Nanobody recognition of a STAS domain protein

The target is a STAS domain-containing protein from Anaerolineae, possibly one domain of a longer chain.

Target sequence: MGFEVNWLIPERVIGIEASGTITEADLMWLNDVLYDSMEEQSLHIVYDASAVQKPFLDLERRAQLLPALTDERMGWMVIVNTVSPVLHFLTTSFASKIKRPIAGATNIEEAMATLSHLDATLATSIEDIA

Starting nanobody, numbered sequentially along the chain: QVQLVESGGGLVQPGRSLRLSCAASGYDIRAKLMAWYRQAPGKQRELVASIFRNGKTHYADSVKGRFTISRDNGKNTVYLQMNSLKPEDTAVYYCNVLTNKYWGQGTQVTVSS

Predicted starting complex, target first:
């Protein structure tokens, strides 16, 4: 129900898993999470909507409720596990509307590789944490 | 190492209050989004309350007006004040940060006559 969030790379890459019905309250909560998660370096997103049953279809209203996604501290958005062409289209259309750089990946592992290529400052992998 | 220890649960009558504590070690809770979750038998874990770095709070609709999340920076502790408890509040309560996918044992709250 709504969003679950996790750091994939602390302070740099946040994973967002969407599920069930996405409401205005869910979007408002996510917006506050995104602002709270921003530091000085760009914050990248890995977004998985594969478990969404009822997406938030009003893209104009979605943009109004997610101003954090237009903040200059936001980086790339990588969409993973795209099993629904409709959900993929809605997500990419939204990203285009707010001019957010976007990429696709099959899974989180591929998404992390993609982000490391797009932003060299992410050279530290999860396996390099010691 | 980050450690979060929940305490303060118990058996109480409906209408009574409990205060849950979440003691943190290994990091400064002022720098983190902190949350309380609960899980009733046979149900999925649900978000109950959040407190953000800037002090803003969010609550599940089922607890608004009855529960208050707060933080004591001097004790590096997050609290959940639970007033006007109802039988449907019966659950294991967990505190957590945004990033943790492994859950501890939590603290049991049982509300019954």
């Amino acid at each position: 129900m709504g969003f679950e969030v996790n750091w994939l790379i602390p302070e740099r890459v946040i994973g967002i898993e969407a599920s069930g019905t996405i409401t205005e309250a869910d979007l408002m909560w996510l917006n506050d999470v995104l602002y709270d998660s921003m530091e000085e370096q760009s914050l990248h997103i890995v977004y998985d909507a594969s478990a969404v049953q009822k997406p938030f279809l009003d893209l104009e209203r979605r943009a109004q409720l997610l101003p954090a996604l237009t903040d200059e501290r936001m980086g790339w958005m990588v969409i993973v596990n795209t099993v629904s062409p409709v959900l993929h289209f809605l997500t990419t259309s939204f990203a285009s509307k707010i001019k957010r750089p976007i990429a696709g990946a099959t899974n989180i592992e591929e998404a992390m590789a993609t982000l490391s290529h797009l932003d060299a400052t992410l050279a530290t992998s999860i396996e390099d944490i010691a | 190492q980050v450690q979060l220890v929940e305490s303060g649960g118990g058996l109480v009558q409906p209408g009574r209050s409990l205060r849950l504590s979440c003691a943190a070690s290994g990091y400064d809770i002022r720098a983190k989004l902190m949350a309380w979750y609960r899980q009733a038998p046979g149900k999925q874990r649900e978000l109950v309350a959040s407190i953000f770095r800037n002090g803003k709070t969010h609550y599940a609709d089922s607890v608004k007006g009855r529960f208050t999340i707060s933080r004591d920076n001097g004790k590096n502790t997050v609290y959940l004040q639970m007033n006007s408890l109802k039988p449907e509040d019966t659950a294991v309560y967990y505190c957590n940060v945004l990033t943790n996918k492994y859950w501890g044992q939590g603290t049991q709250v049982t509300v019954s006559s």

All structures and effects on binding described here are computed by a prediction model, not measured in the laboratory.

The first variant is S50L+L98F. In the starting binder, which serves as the baseline, Ser50 in CDR2 hydrogen-bonds to the target's Trp29, and Leu98 in CDR3 rests against its Val5 and Val33. The variant ranks far worse, and the model cannot place it reliably. Leucine gives up serine's hydroxyl and both swaps add bulk, so either a lost bond or crowding could be responsible.

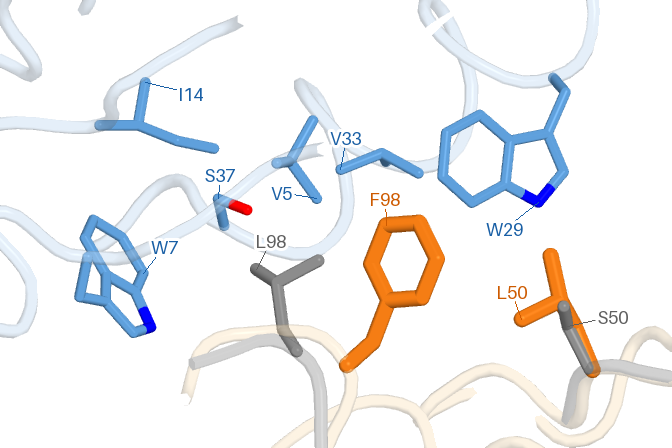
S50L+L98F overlaid on the baseline pose near target Val5, Trp29 and Val33, with old side chains gray, new ones orange and target residues blue. Only one of the repeated predictions is pictured each time, with dashes for its possible hydrogen bonds; the text follows the consensus of the predictions, so the two can differ.

K56R+L98H changes the binder's Lys56, a CDR2 residue that lies against the target's Asp32 and forms a salt bridge with it, along with Leu98. The ranking is about the same, and the baseline stays. Arg56 keeps both interactions with Asp32, as expected of another long, positive side chain. His98 leaves the target's valines to touch and hydrogen-bond to Trp7, which suggests that this position can also work through polar contact.

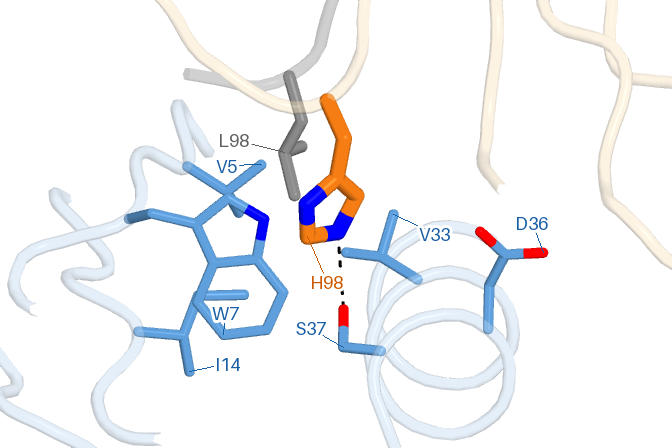
L98H beside target Val5, Trp7 and Val33.

S50V+L98K returns to the serine bonded to target Trp29 and the leucine touching Val5 and Val33. This pair ranks far worse, with no dependable binding geometry. Valine cannot hydrogen-bond through its side chain, and lysine brings a charge to a largely nonpolar patch. Either might be costly.

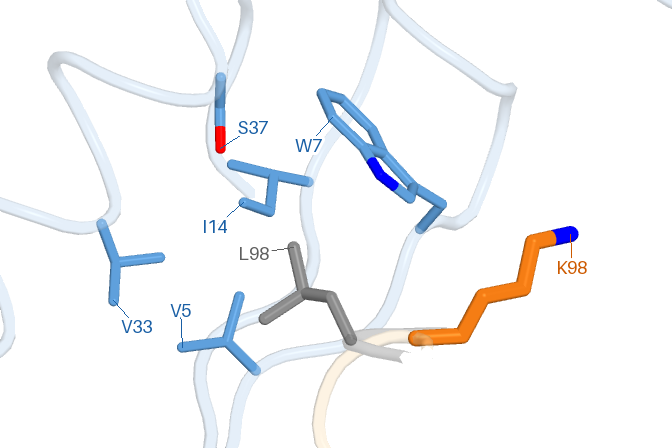
L98K near target Val5, Trp7 and Val33.

R53Y+L98V shortens the same leucine and replaces the binder's Arg53 in CDR2. That arginine lies against the target's Asp36, shares backbone hydrogen bonds with it, and makes salt bridges to Asp36 and Glu39. The result ranks far worse, and its placement is uncertain. Tyrosine may fit poorly beside these acids, or valine may fall short of the surface leucine reaches.

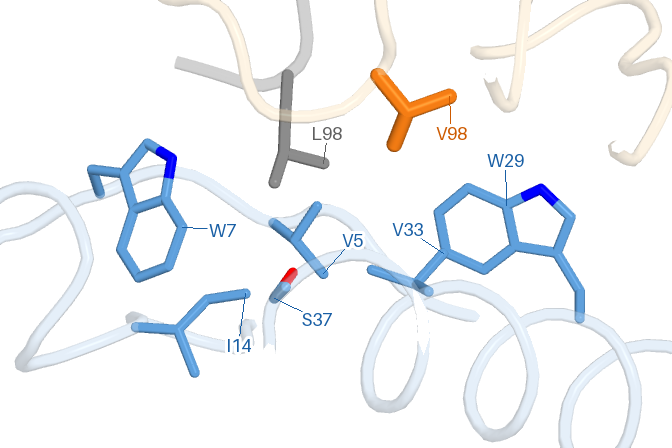
L98V near target Val5, Trp7 and Val33.

K56Y alone puts an aromatic ring in place of the lysine paired with target Asp32. It ranks far worse, leaving the model unsure of the complex. Since the arginine-bearing variant held its rank, the loss of positive charge is the likely cause.

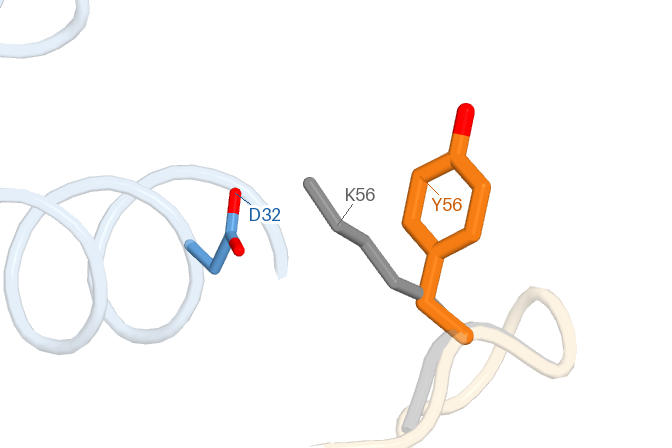
K56Y overlaid on the baseline pose beside target Asp32.

S50E+F52L alters the serine at target Trp29 and the binder's Phe52, whose CDR2 ring lies across the helical residues Asp32, Val33 and Asp36 of the target. Again the variant ranks far worse and lacks a credible pose. Glutamate may be too long or too acidic for this spot, while leucine offers less flat surface to the helix. The two effects cannot be separated.

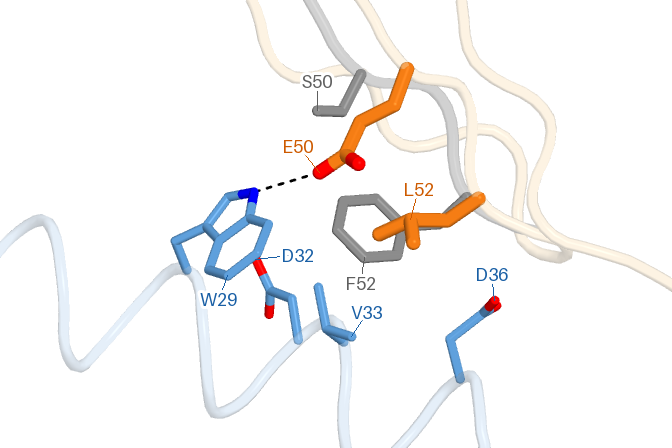
S50E+F52L beside target Trp29, Asp32, Val33 and Asp36.

N54D changes a CDR2 asparagine that only grazes the target's Asp36. The rank is essentially unchanged, and the swap is not kept. Asp54 makes no lasting contact, and the binder's Leu98 loses touch with target Val33. Position 54 probably lies too far toward the rim for the added charge to matter much.

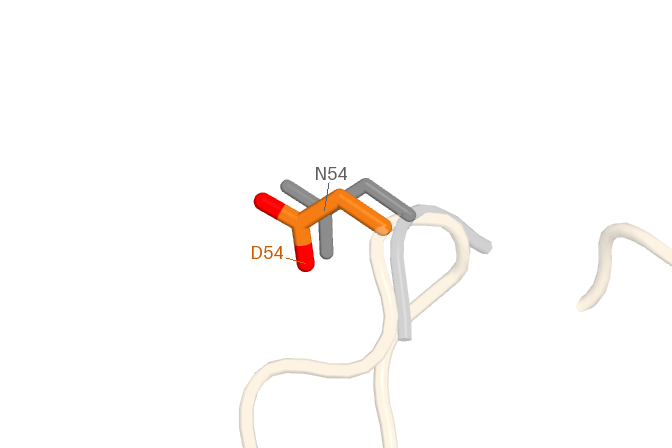
N54D, with no target residue close enough to be drawn.

F52H replaces only the ring that covers target Asp32, Val33 and Asp36. On its own, this swap ranks far worse, and no trustworthy arrangement emerges. Histidine is aromatic but smaller and more polar, so the helix appears to favor a full, hydrophobic ring.

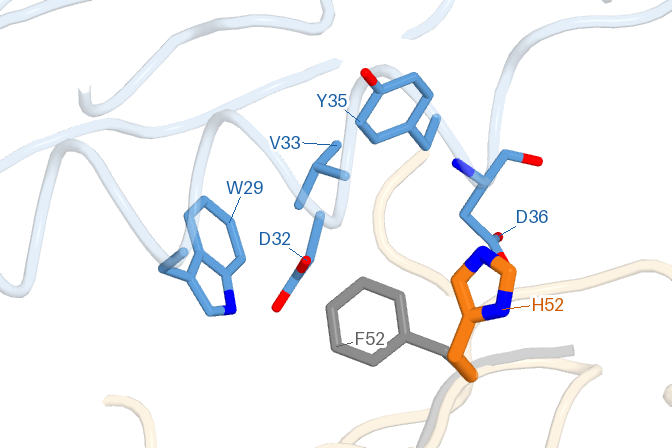
F52H overlaid on the baseline pose near target Trp29, Asp32, Val33 and Asp36.

K56E reverses the charge on the binder's partner for target Asp32. The model ranks it far worse and finds no convincing fit. An attraction would become a repulsion here, which agrees with the tyrosine and arginine variants in pointing to a need for positive charge.

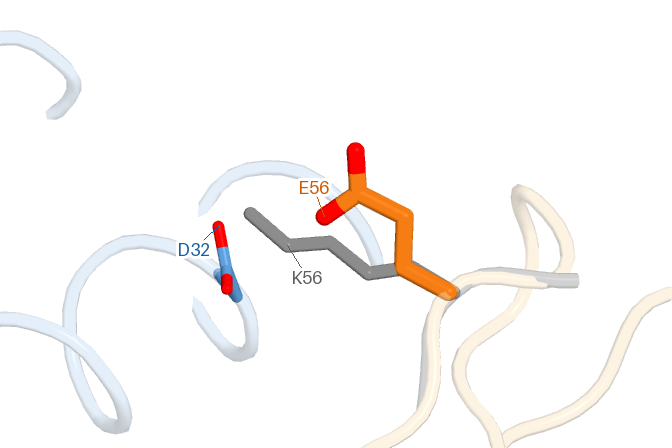
K56E overlaid on the baseline pose beside target Asp32.

R53N substitutes a short, neutral amide for the arginine that engages target Asp36 and Glu39. This variant also ranks far worse, without a reliable pose. The missing salt bridges may contribute, although asparagine could also suit the local loop geometry poorly.

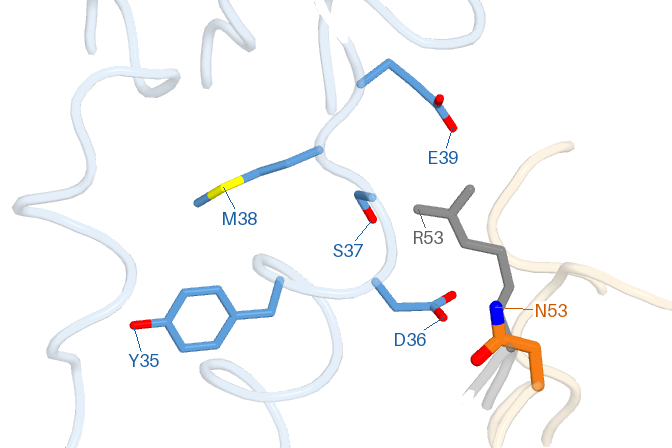
R53N near target Asp36 and Glu39.

L98D+T99V changes neighbors in CDR3, where Leu98 touches the target's Val5 and Val33, and Thr99 touches its Trp7. The pair ranks better and becomes the baseline. Asp98 hydrogen-bonds to Trp7, while Val99 lies along the target strand from Val5 through Asn6 to Trp7. The loop seems to divide the work, with a polar group at 98 and nonpolar packing at 99, but neither swap can take the credit alone.

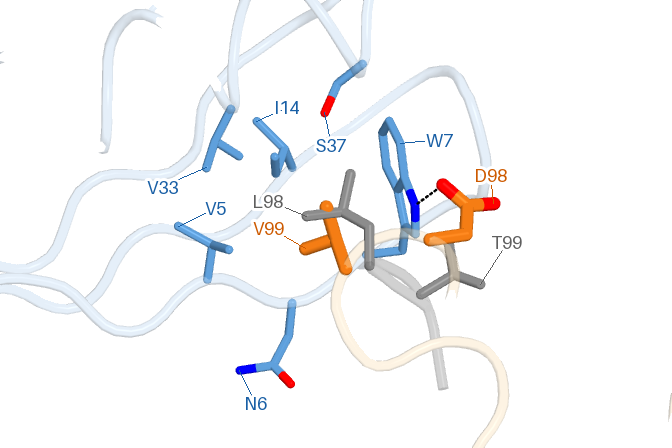
L98D+T99V near target Val5, Asn6 and Trp7, with the old binder overlaid on the new pose.

H58Y enlarges a CDR2 ring that rests on the target's Trp29. It ranks better still and is carried forward. Tyr58 keeps that contact and also reaches the target's Met1 and Ala25, so broader coverage plausibly explains the gain.

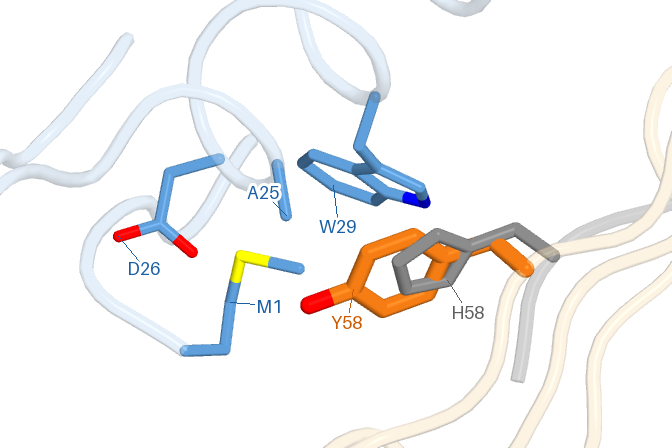
H58Y beside target Met1, Ala25 and Trp29.

R53S+Y58H takes back that tyrosine, with its contacts to Met1, Ala25 and Trp29, and shortens Arg53, which in this baseline holds target Asp36 through backbone hydrogen bonds and a salt bridge. The combination ranks better and is the new baseline. His58 touches only Trp29, and Ser53 hydrogen-bonds to Asp36 through both backbone and side chain.

Because this design also outranks the earlier L98D+T99V baseline, from which it differs only by R53S, the serine appears beneficial. Positive charge at 53 is therefore dispensable with this CDR3. A compact hydroxyl may meet Asp36 at a better distance and angle than asparagine or tyrosine could.

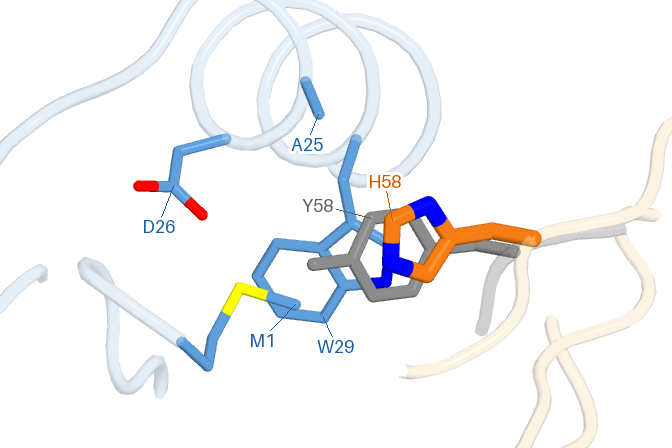
Y58H beside target Met1, Ala25 and Trp29.

H58Y+K101Q again enlarges the ring on target Trp29 and neutralizes the binder's Lys101, a CDR3 residue salt-bridged to target Glu11. The outcome ranks far worse. Gln101 rests on the target's Trp7 and Pro10 instead, Tyr58 touches only Trp29, and the binder's Leu33 loses contact with target Asp36. The broken salt bridge is the likelier cause, since tyrosine helped before, though it does not regain its wider reach here.

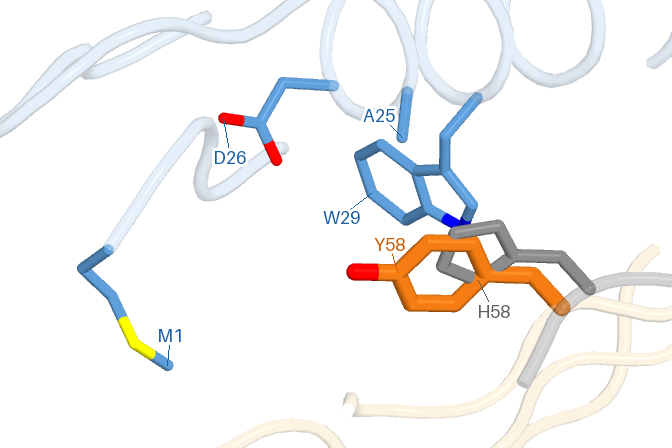
H58Y near target Met1, Ala25 and Trp29.

S53Y+V99Y puts tyrosines in place of the serine bonded to target Asp36 and the valine lying along Val5, Asn6 and Trp7. It ranks far worse, and the model settles on no clear complex. Either large ring could crowd a site that a small residue fills well.

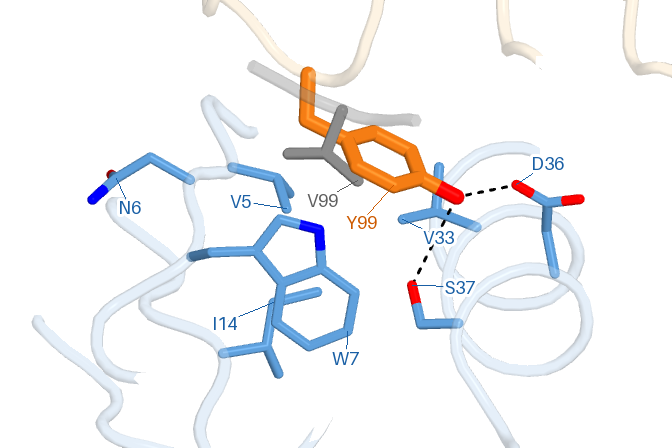
V99Y near target Val5, Asn6 and Trp7.

S50D exchanges the hydroxyl bonded to target Trp29 for a carboxylate. This single swap ranks far worse, even though Asp50 still hydrogen-bonds to Trp29. The contacts do not explain the drop. One possibility is the cost of burying a larger, charged group against an already acidic helix.

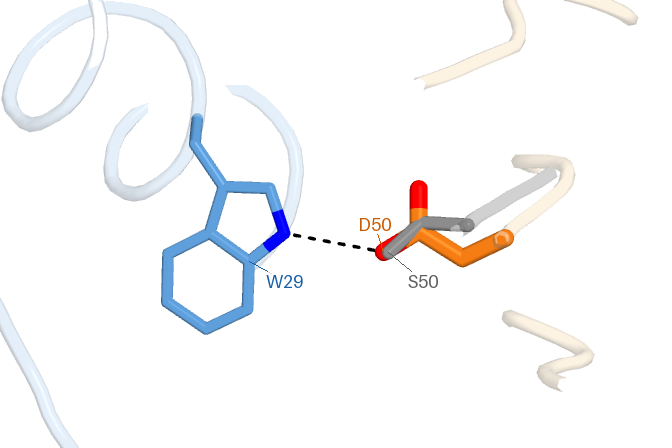
S50D beside target Trp29.

H58Q+K101D removes the ring resting on target Trp29 and reverses the charge facing target Glu11. The variant ranks far worse and has no well-supported pose. Lost aromatic packing and repulsion between acids are both plausible, and the baseline stands.

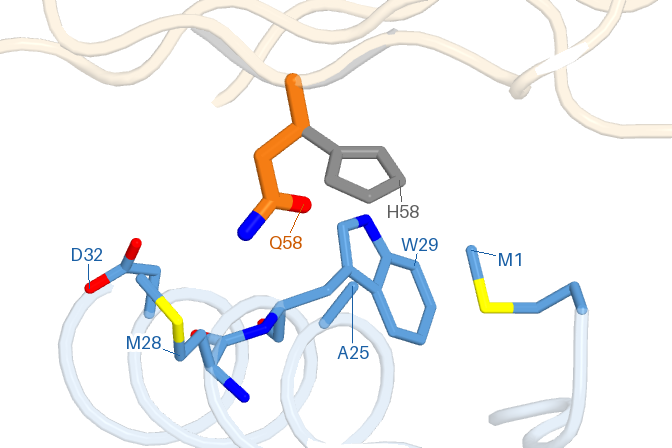
H58Q overlaid on the baseline pose near target Ala25, Trp29 and Asp32.

The best design overall is R53S+L98D+T99V. It ranks far better than the starting nanobody, and its predicted interface is moderately confident.

Final sequence: QVQLVESGGGLVQPGRSLRLSCAASGYDIRAKLMAWYRQAPGKQRELVASIFSNGKTHYADSVKGRFTISRDNGKNTVYLQMNSLKPEDTAVYYCNVDVNKYWGQGTQVTVSS

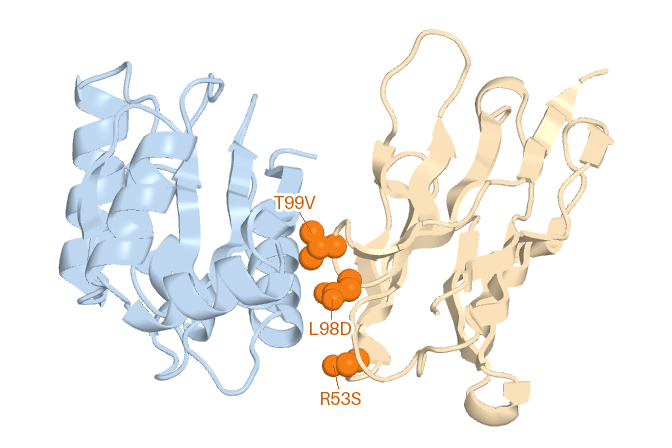
The final complex, with the target pale blue, the binder pale orange and the side chains that differ from the start as orange spheres.

The predictions favor a binder that grips the target's helix from Trp29 to Asp36 with CDR2 and its strand from Val5 to Trp7 with CDR3. At the helix, the binder does best with a small, neutral hydroxyl at 50, phenylalanine at 52, and serine at 53 to bond with Asp36. Position 56 calls for a positive side chain facing Asp32, and 58 for histidine or tyrosine against Trp29. The binder's Leu47, Leu33 and Lys32 add modelled contacts with target Trp29, Asp36 and Glu39, respectively, but were never varied.

At the strand, the favored pairing is a hydrogen-bonding aspartate at 98 with a compact, nonpolar valine at 99. Beside them, the binder's Asn100 bonds to target Asn6 and the backbone of Trp7, and Lys101 pairs with Glu11. Single swaps argue against acid at 50, histidine at 52, asparagine at 53 and loss of positive charge at 56. Paired swaps suggest, less firmly, avoiding bulk at 50, 53 and 99 and keeping the charge at 101.